The starting design was an 86-residue helical minibinder, modelled against a bacterial DUF433 domain-containing protein, where it lay across two patches of the surface.

Target sequence: MLALSYPHIEKNENQPARLQRFPRIRVAQIVMDYLAYGWSVEEMCRQHPYLSHAEAHAAMGYYFDHQEEVDQEIREEWEQVQETNNPSVQSPFYSRMKAKGLL

Starting binder sequence: SKNFYRYLSRREKRALVMAAVSHFGREEANYIADRAVDALEKLLKLDPEAMEDAMSTLISVFPKIPFEQAKKIVEQLEKEVKEEAQ

Predicted structure:
């Protein structure tokens, strides 16, 4: 079976998938527009004029083939100080859910 | 040096929750995300610190649990938000 590859996307092991042309732009950032607003590729490109339709389609194709990977990257962007501490020790909500048998 | 969930728009909060529940089916994921975000937005108006705590917990635990367990957690969050509003 041939390994899948995505034009316009660069993926190195242990690094986030990103655009080849603009390596500071990660697939996860493009996907946020889709998850947050339900934007089509055309709307993404309208809102971000530097982004080509080909790049946006490639990013979404990569996402649907690698959802767990990209979803985790999206979540981690916003899980800063809580990730450095044990949630059950510092989270009243977590502790209540665990006490109720929901976790 | 921290990103706080309270500064995200409603849709951005929804996107993060969707990213935590994508292993469910699409309808199930939308169901959880819509209810969770609605409860979190209400909680934000009452107690921003409690909202940060709840959202951080949901993002951390939802990827590791099945739909029915996530649903029960959202139901409990909704109950706690209603009680705090009273």
């Amino acid at each position: 079976m041939l390994a899948l590859s995505y034009p316009h996307i660069e993926k190195n092991e242990n690094q986030p998938a990103r655009l080849q042309r603009f390596p500071r732009i990660r697939v996860a950032q493009i996907v946020m527009d889709y998850l947050a607003y339900g934007w089509s590729v055309e709307e993404m490109c309208r809102q971000h004029p530097y982004l080509s339709h080909a790049e946006a389609h490639a990013a979404m194709g990569y996402y649907f083939d690698h959802q767990e990977e990209v979803d985790q990257e999206i979540r981690e962007e916003w899980e800063q100080v809580q990730e450095t501490n044990n949630p059950s020790v510092q989270s009243p909500f977590y502790s209540r859910m665990k006490a109720k048998g929901l976790l | 040096s921290k990103n706080f969930y309270r500064y995200l728009s409603r849709r951005e909060k929804r996107a993060l929750v969707m990213a935590a529940v994508s292993h469910f089916g699409r309808e199930e994921a939308n169901y959880i995300a819509d209810r969770a975000v609605d409860a979190l937005e209400k909680l934000l108006k009452l107690d921003p610190e409690a909202m940060e705590d709840a959202m951080s917990t949901l993002i951390s635990v939802f990827p590791k649990i099945p739909f029915e367990q996530a649903k029960k957690i959202v139901e409990q969050l909704e109950k706690e938000v209603k009680e705090e509003a009273q």

Helix 1 of the binder rested on the first patch, formed by target Met32, Leu35, Ala36, Tyr37, Asp71, Ile74 and Trp78, and the binder's N-terminal loop also leaned on that tryptophan. Helices 3 and 4 held the second patch, running from target Ser91 to Leu103, with their side chains gathered around target Phe93. Nothing described here was measured; the structures and the effects on binding were all computed.

Evaluation of A15W/I59D placed its predicted binding far below that of the starting design. Binder Ala15 had fitted against target Met32, Leu35 and Ala36. In a shifted pose, the tryptophan lay instead against target Ile25, Gln29, His48 and Tyr50, hydrogen-bonding to the histidine, while binder Asp59 lost the isoleucine's contact with target Arg75. The indole may have been too large for the alanine's site, although either change could have been responsible.

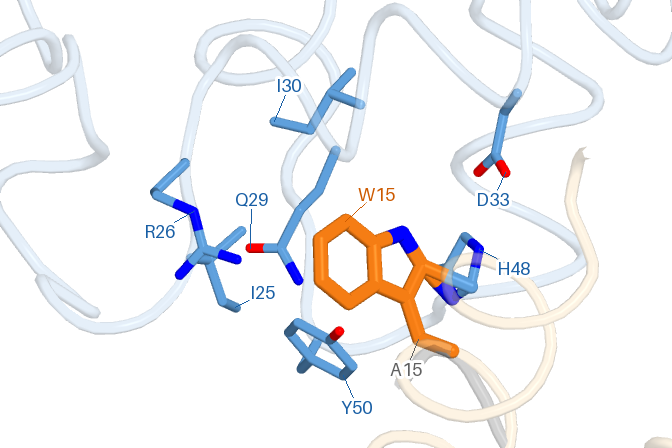
A15W near target Ile25, Gln29, His48 and Tyr50, with the old binder laid onto the new pose (old side chain gray, new orange, target blue). These views use one predicted model apiece and draw its polar contacts as dashes; only those that persist from model to model count as bonds in the text.

For D53F/S56M, the predicted effect was strongly unfavorable. Binder Asp53 had hydrogen-bonded to target Ser91 and the backbone of Phe93, which a phenyl ring cannot do, whereas binder Ser56 had only grazed target Gln82. The variant could not be placed reliably, so the loss of those bonds was only the likelier explanation.

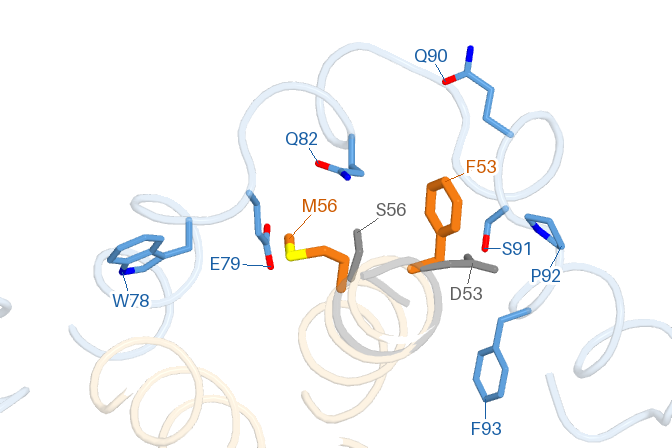
D53F/S56M laid onto the earlier pose, near target Gln82, Ser91 and Phe93.

With N3Y/P63D, modelled association was disfavored relative to the starting design. Binder Tyr3 gave up the asparagine's contact with target Trp78, while binder Asp63 formed hydrogen bonds to target Trp78 and Gln82. The pose shifted, separating binder Leu8 from target Trp78 and binder Ala15 from target Met32. The new contacts apparently did not repay the lost packing.

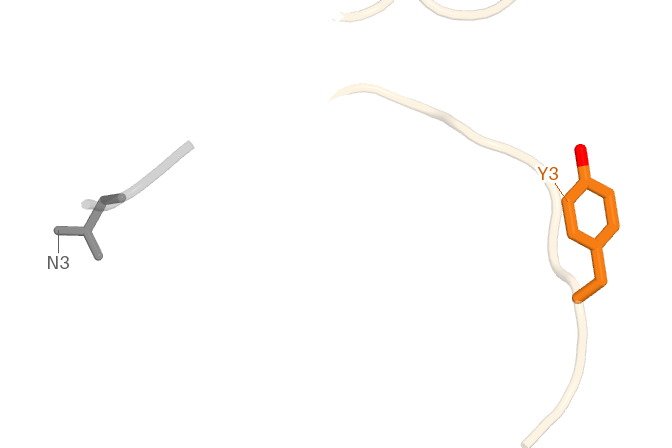
N3Y, with the old binder laid onto the new pose and no target residue near enough to draw.

As for L8R/A54P, the binder was predicted to bind about as well as before, and the pair was not kept. Binder Arg8 still lay against target Trp78, as arginine often does against an aromatic ring, and binder Pro54 still met target Phe93. Both replacements seemed able to do the old job.

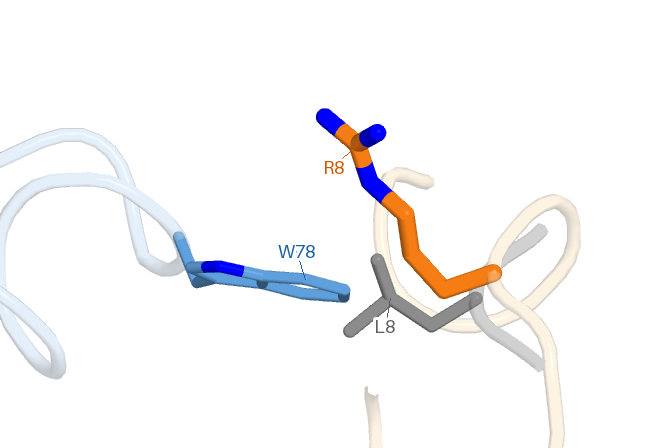
L8R beside target Trp78.

The calculation ranked K2V/L16V below the starting design. Binder position 2 had no lasting contact before or after. Binder Leu16 had spanned target Ile74 and Trp78, but valine, a carbon shorter, held neither, and the pose moved. Insufficient reach was a plausible cause.

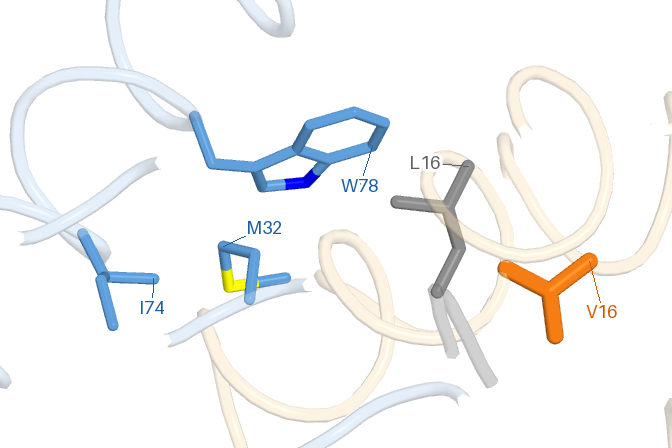
L16V with target Met32, Ile74 and Trp78.

When E12Q/L58D was assessed, the prediction was markedly unfavorable. Binder Glu12 had made no stable contact and Leu58 had only brushed target Phe93, so the old contacts explained little, and no dependable new pose emerged. A charge in place of leucine may have disturbed the binder's own hydrophobic packing.

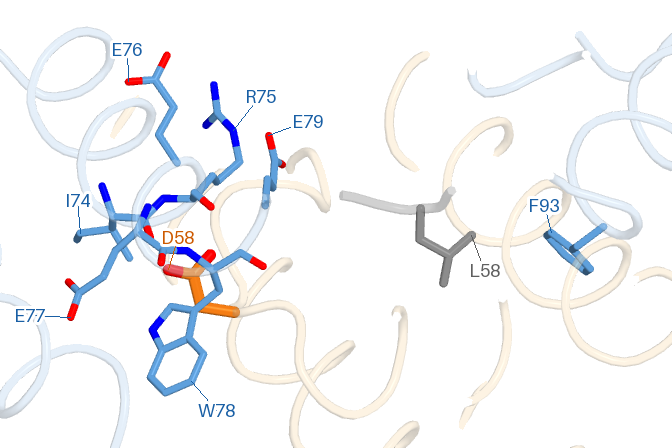
L58D laid onto the earlier pose, with target Ile74, Arg75, Trp78 and Phe93.

For the binder carrying K2N/L16I, predicted association was favored over the starting design, and this variant became the current lead. Binder Asn2 had no lasting contact, and Ile16 kept target Trp78 while releasing Ile74. Elsewhere, binder Glu12 gained target Met32 and binder Arg26 gained target Tyr34. Isoleucine branches like valine but retains leucine's bulk, which may have reseated the helix without sacrificing the tryptophan contact. Neither change was tested alone.

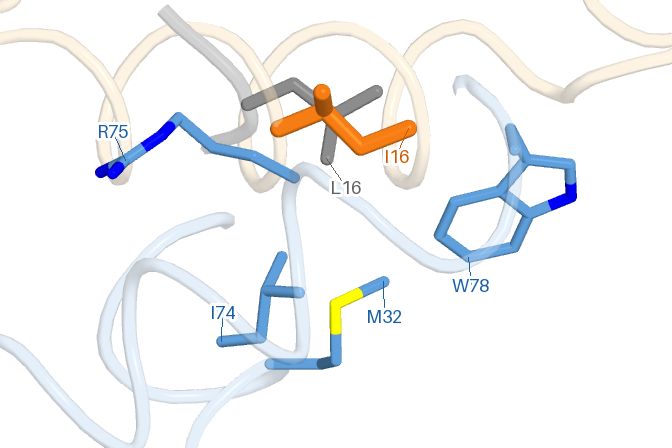
L16I with target Met32, Ile74, Arg75 and Trp78.

With R26K/Q69L, the binder was expected to bind far worse than the current lead. Binder Arg26 had rested on target Tyr34, and binder Gln69 had hydrogen-bonded to the backbone of target Leu102. Lysine keeps the charge but lacks the flat guanidinium group, and a leucine side chain cannot form that bond. Either loss could have mattered, and the new pose was too uncertain to interpret.

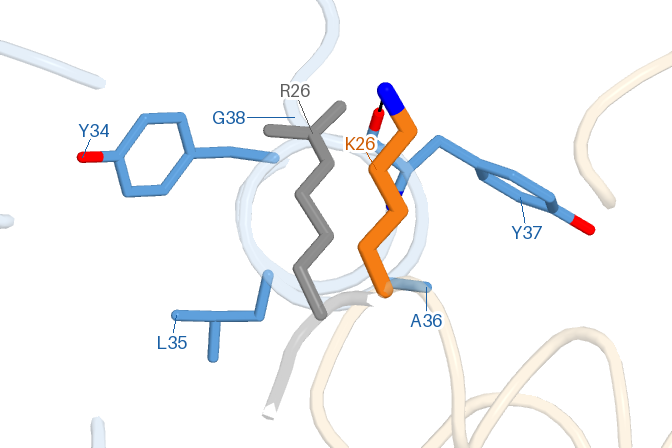
R26K near target Tyr34, Leu35 and Gly38.

Modelling put A20E/S60A far below the current lead. Both binder positions touched the target only lightly, Ala20 at target Arg75 and Ser60 at target Glu79. Afterwards binder Glu20 skimmed target Trp78 and Glu79, and the shifted binder lost contacts with target Met32 and Tyr37. Repulsion between the glutamates was possible, but such marginal contacts did not establish a cause.

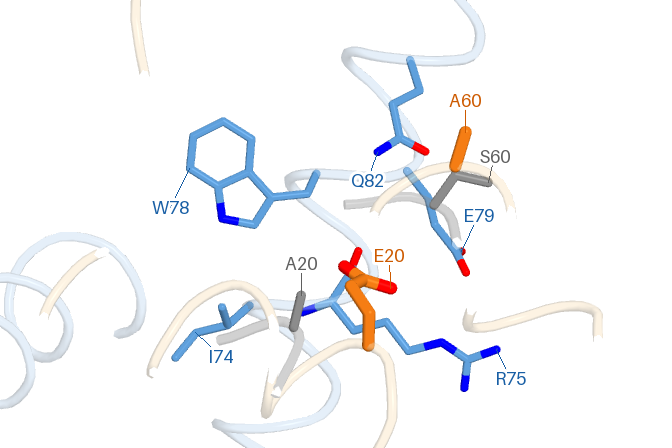
A20E/S60A with target Arg75, Trp78, Glu79 and Gln82.

The computed verdict on R11E/S22D was strongly unfavorable. Binder Glu11 kept the arginine's contact with target Tyr37 but lost Ala36. Binder Ser22 had hydrogen-bonded to target Asp71; the aspartate bonded to target Tyr63 and Gln67 instead, but brought its negative charge close to Asp71. That repulsion, along with the loss of the arginine, probably outweighed the new bonds.

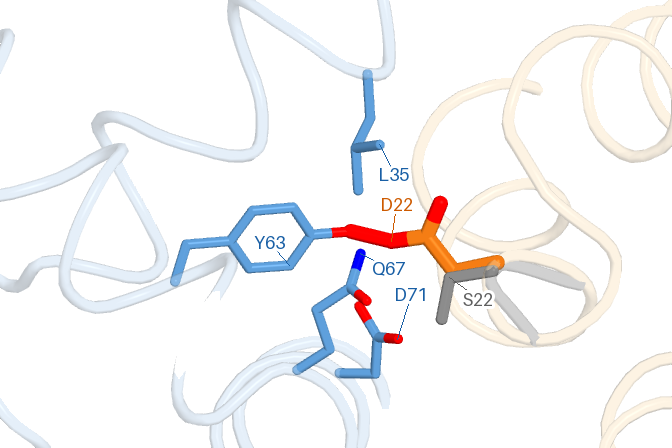
S22D among target Leu35, Tyr63, Gln67 and Asp71.

For E12D/E80V, predicted association was heavily disfavored relative to the current lead. The first change shortened a binder side chain that had reached target Met32, and the second removed the carboxylate that paired with target Arg96. The missing salt bridge was a reasonable suspect, although the model offered no trustworthy pose in which to check it.

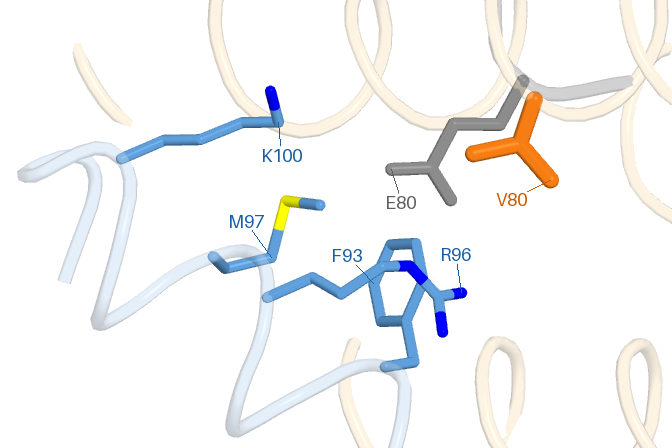
E80V laid onto the earlier pose, near target Phe93, Arg96, Met97 and Lys100.

As for T57R/E80L, the binder ended up with weaker predicted binding. Binder Arg57 still packed against target Phe93 and Tyr94 but lacked the threonine's hydrogen bond to target Ser91. Binder Leu80 traded the salt bridge for contact with target Pro92 and Phe93, and binder Glu83 took over the pairing with target Arg96. This rescue was evidently incomplete, perhaps because binder Asp53 also lost its hold on target Phe93.

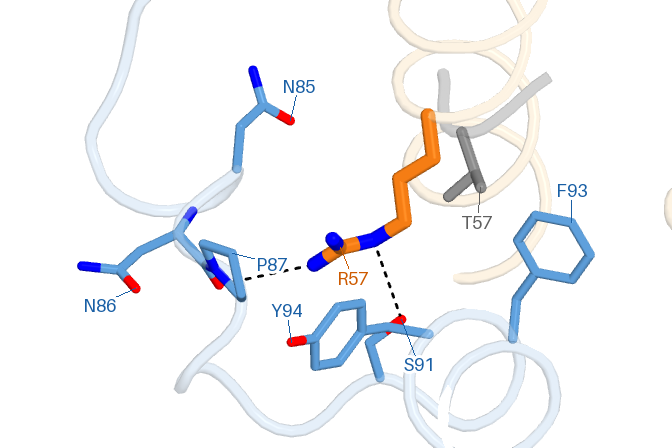
T57R beside target Ser91, Phe93 and Tyr94.

Evaluation of R11N/A54V placed it far beneath the current lead in predicted binding. Binder Asn11 kept neither of the arginine's contacts with target Ala36 and Tyr37, and the binder adopted a different pose. Binder Val54 still touched target Phe93, as alanine and proline had. Suspicion therefore fell on the shortened side chain at position 11, though the valine was not cleared.

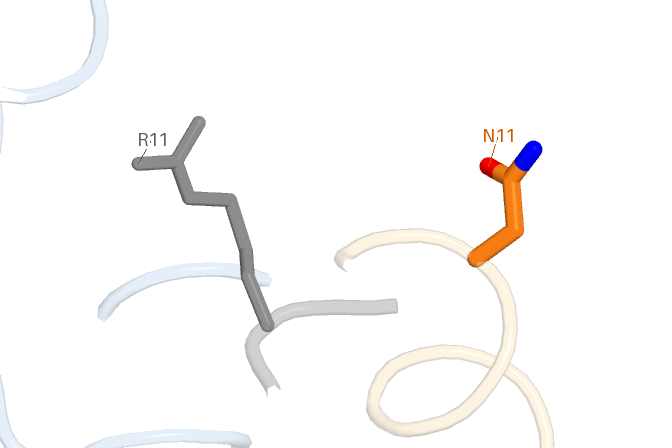
R11N, with the old binder laid onto the new pose and no target residue within drawing range.

N2K/T57V was assessed next, and the prediction was unfavorable. Binder position 2 again had no stable partner. Binder Val57, nearly the shape of threonine, preserved the packing against target Phe93 and Tyr94 but had no hydroxyl for target Ser91. Both replacements of binder Thr57 had thus lost the same bond, suggesting that it mattered, although each came with another change.

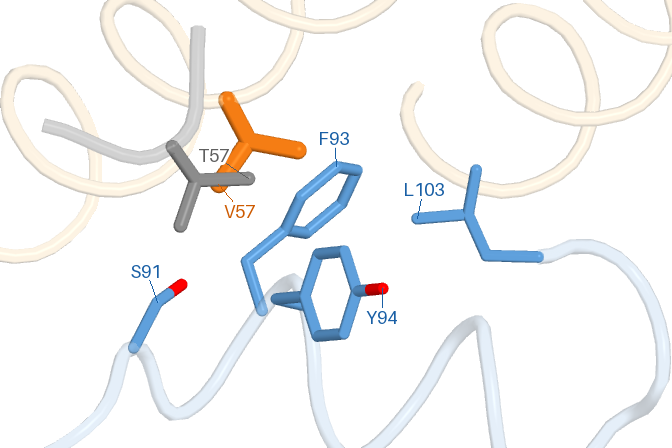
T57V with target Ser91, Phe93, Tyr94 and Leu103.

For the binder carrying N2H/A19M, modelled association was favored over the current lead, and both changes were carried forward alongside Ile16. Binder His2 only brushed target Glu83 and Asn85. Binder Met19 kept the alanine's contacts with target Asp71 and Ile74 and extended to Leu35 and Trp78, while its backbone hydrogen bond moved from target Arg75 to Gln67. As the pose shifted, binder Glu12 and Ala15 replaced Tyr5 and Leu8 against target Trp78. The flexible, nonpolar methionine probably filled space that alanine had left open, though a contribution from the histidine could not be excluded.

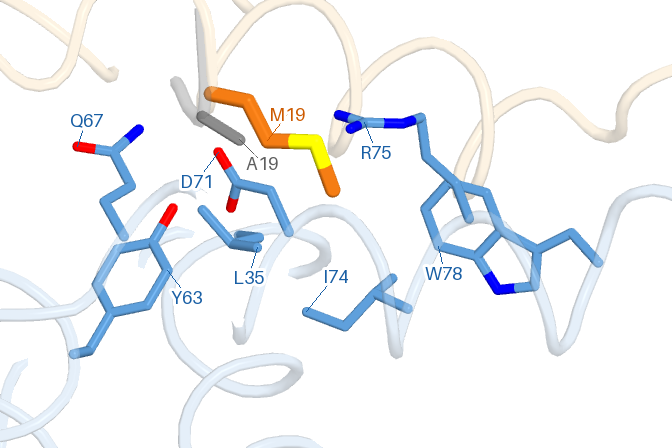
A19M among target Leu35, Gln67, Asp71, Ile74 and Trp78.

With R14Y/L77Y, the binder was predicted to bind much worse than this new lead. Binder Arg14 had hydrogen-bonded to the backbone of target Leu35 and touched Ala36, while binder Leu77 had lain against target Phe93. No reliable pose was found. A rigid tyrosine might have missed the backbone at the first site or crowded the ring at the second.

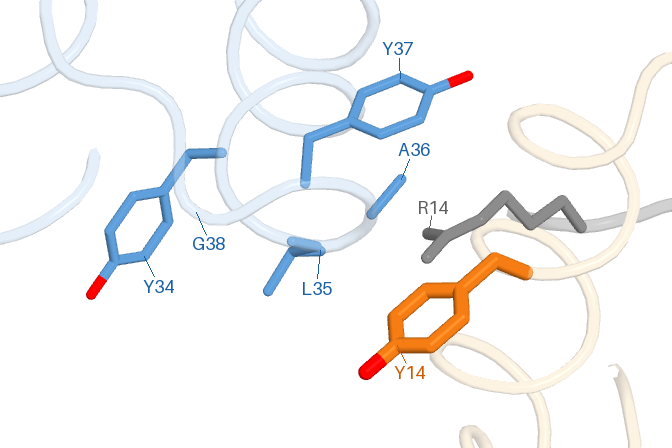
R14Y near target Leu35, Ala36 and Tyr37.

The calculation placed A29Y/N30H far below the current lead. Binder Ala29 had grazed target Tyr34, and binder Asn30 had hydrogen-bonded to the backbone of target Gly38. Neither replacement held a lasting contact, and in the shifted pose binder Arg26 also left target Tyr34. The rings may have been too bulky where helix 2 approached the target.

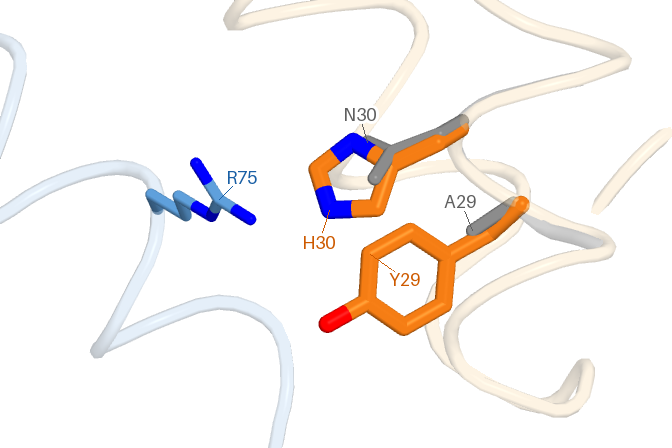
A29Y/N30H with target Arg75, the old binder laid onto the new pose.

The best design overall was therefore the one produced by N2H/A19M. It differed from the start by K2H/L16I/A19M, had far better predicted binding, and its interface was modelled with confidence.

Final binder sequence: SHNFYRYLSRREKRAIVMMAVSHFGREEANYIADRAVDALEKLLKLDPEAMEDAMSTLISVFPKIPFEQAKKIVEQLEKEVKEEAQ

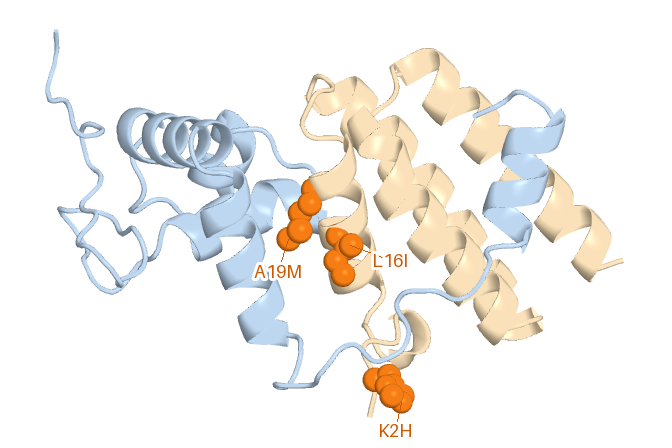
The final complex, with the target pale blue, the binder pale orange and the side chains that differ from the start as orange spheres.

At the patch around target Leu35, Ile74 and Trp78, the predictions favored a binder helix with a small residue at position 15, isoleucine at 16 and a long, flexible nonpolar side chain at 19. Around these they favored keeping binder Arg11, Arg14 and Asn30, which bonded to the target backbone, with binder Arg26 against target Tyr34 and a neutral serine at 22. At the second patch they favored nonpolar packing around target Phe93 from binder Ala54, Leu58, Ile73 and Leu77. That packing was bordered by polar links from binder Asp53 and Thr57 to target Ser91, from binder Gln69 to the backbone of target Leu102, and from binder Glu80 to target Arg96.

Because the changes came in pairs, each preference remained an inference. Within that limit, the predictions argued against bulky rings at binder positions 15, 29 and 77, shorter side chains at 11 and 16, new acids at 20, 22, 58 and 59, and the exchange of a hydrogen-bonding side chain for one that could only pack.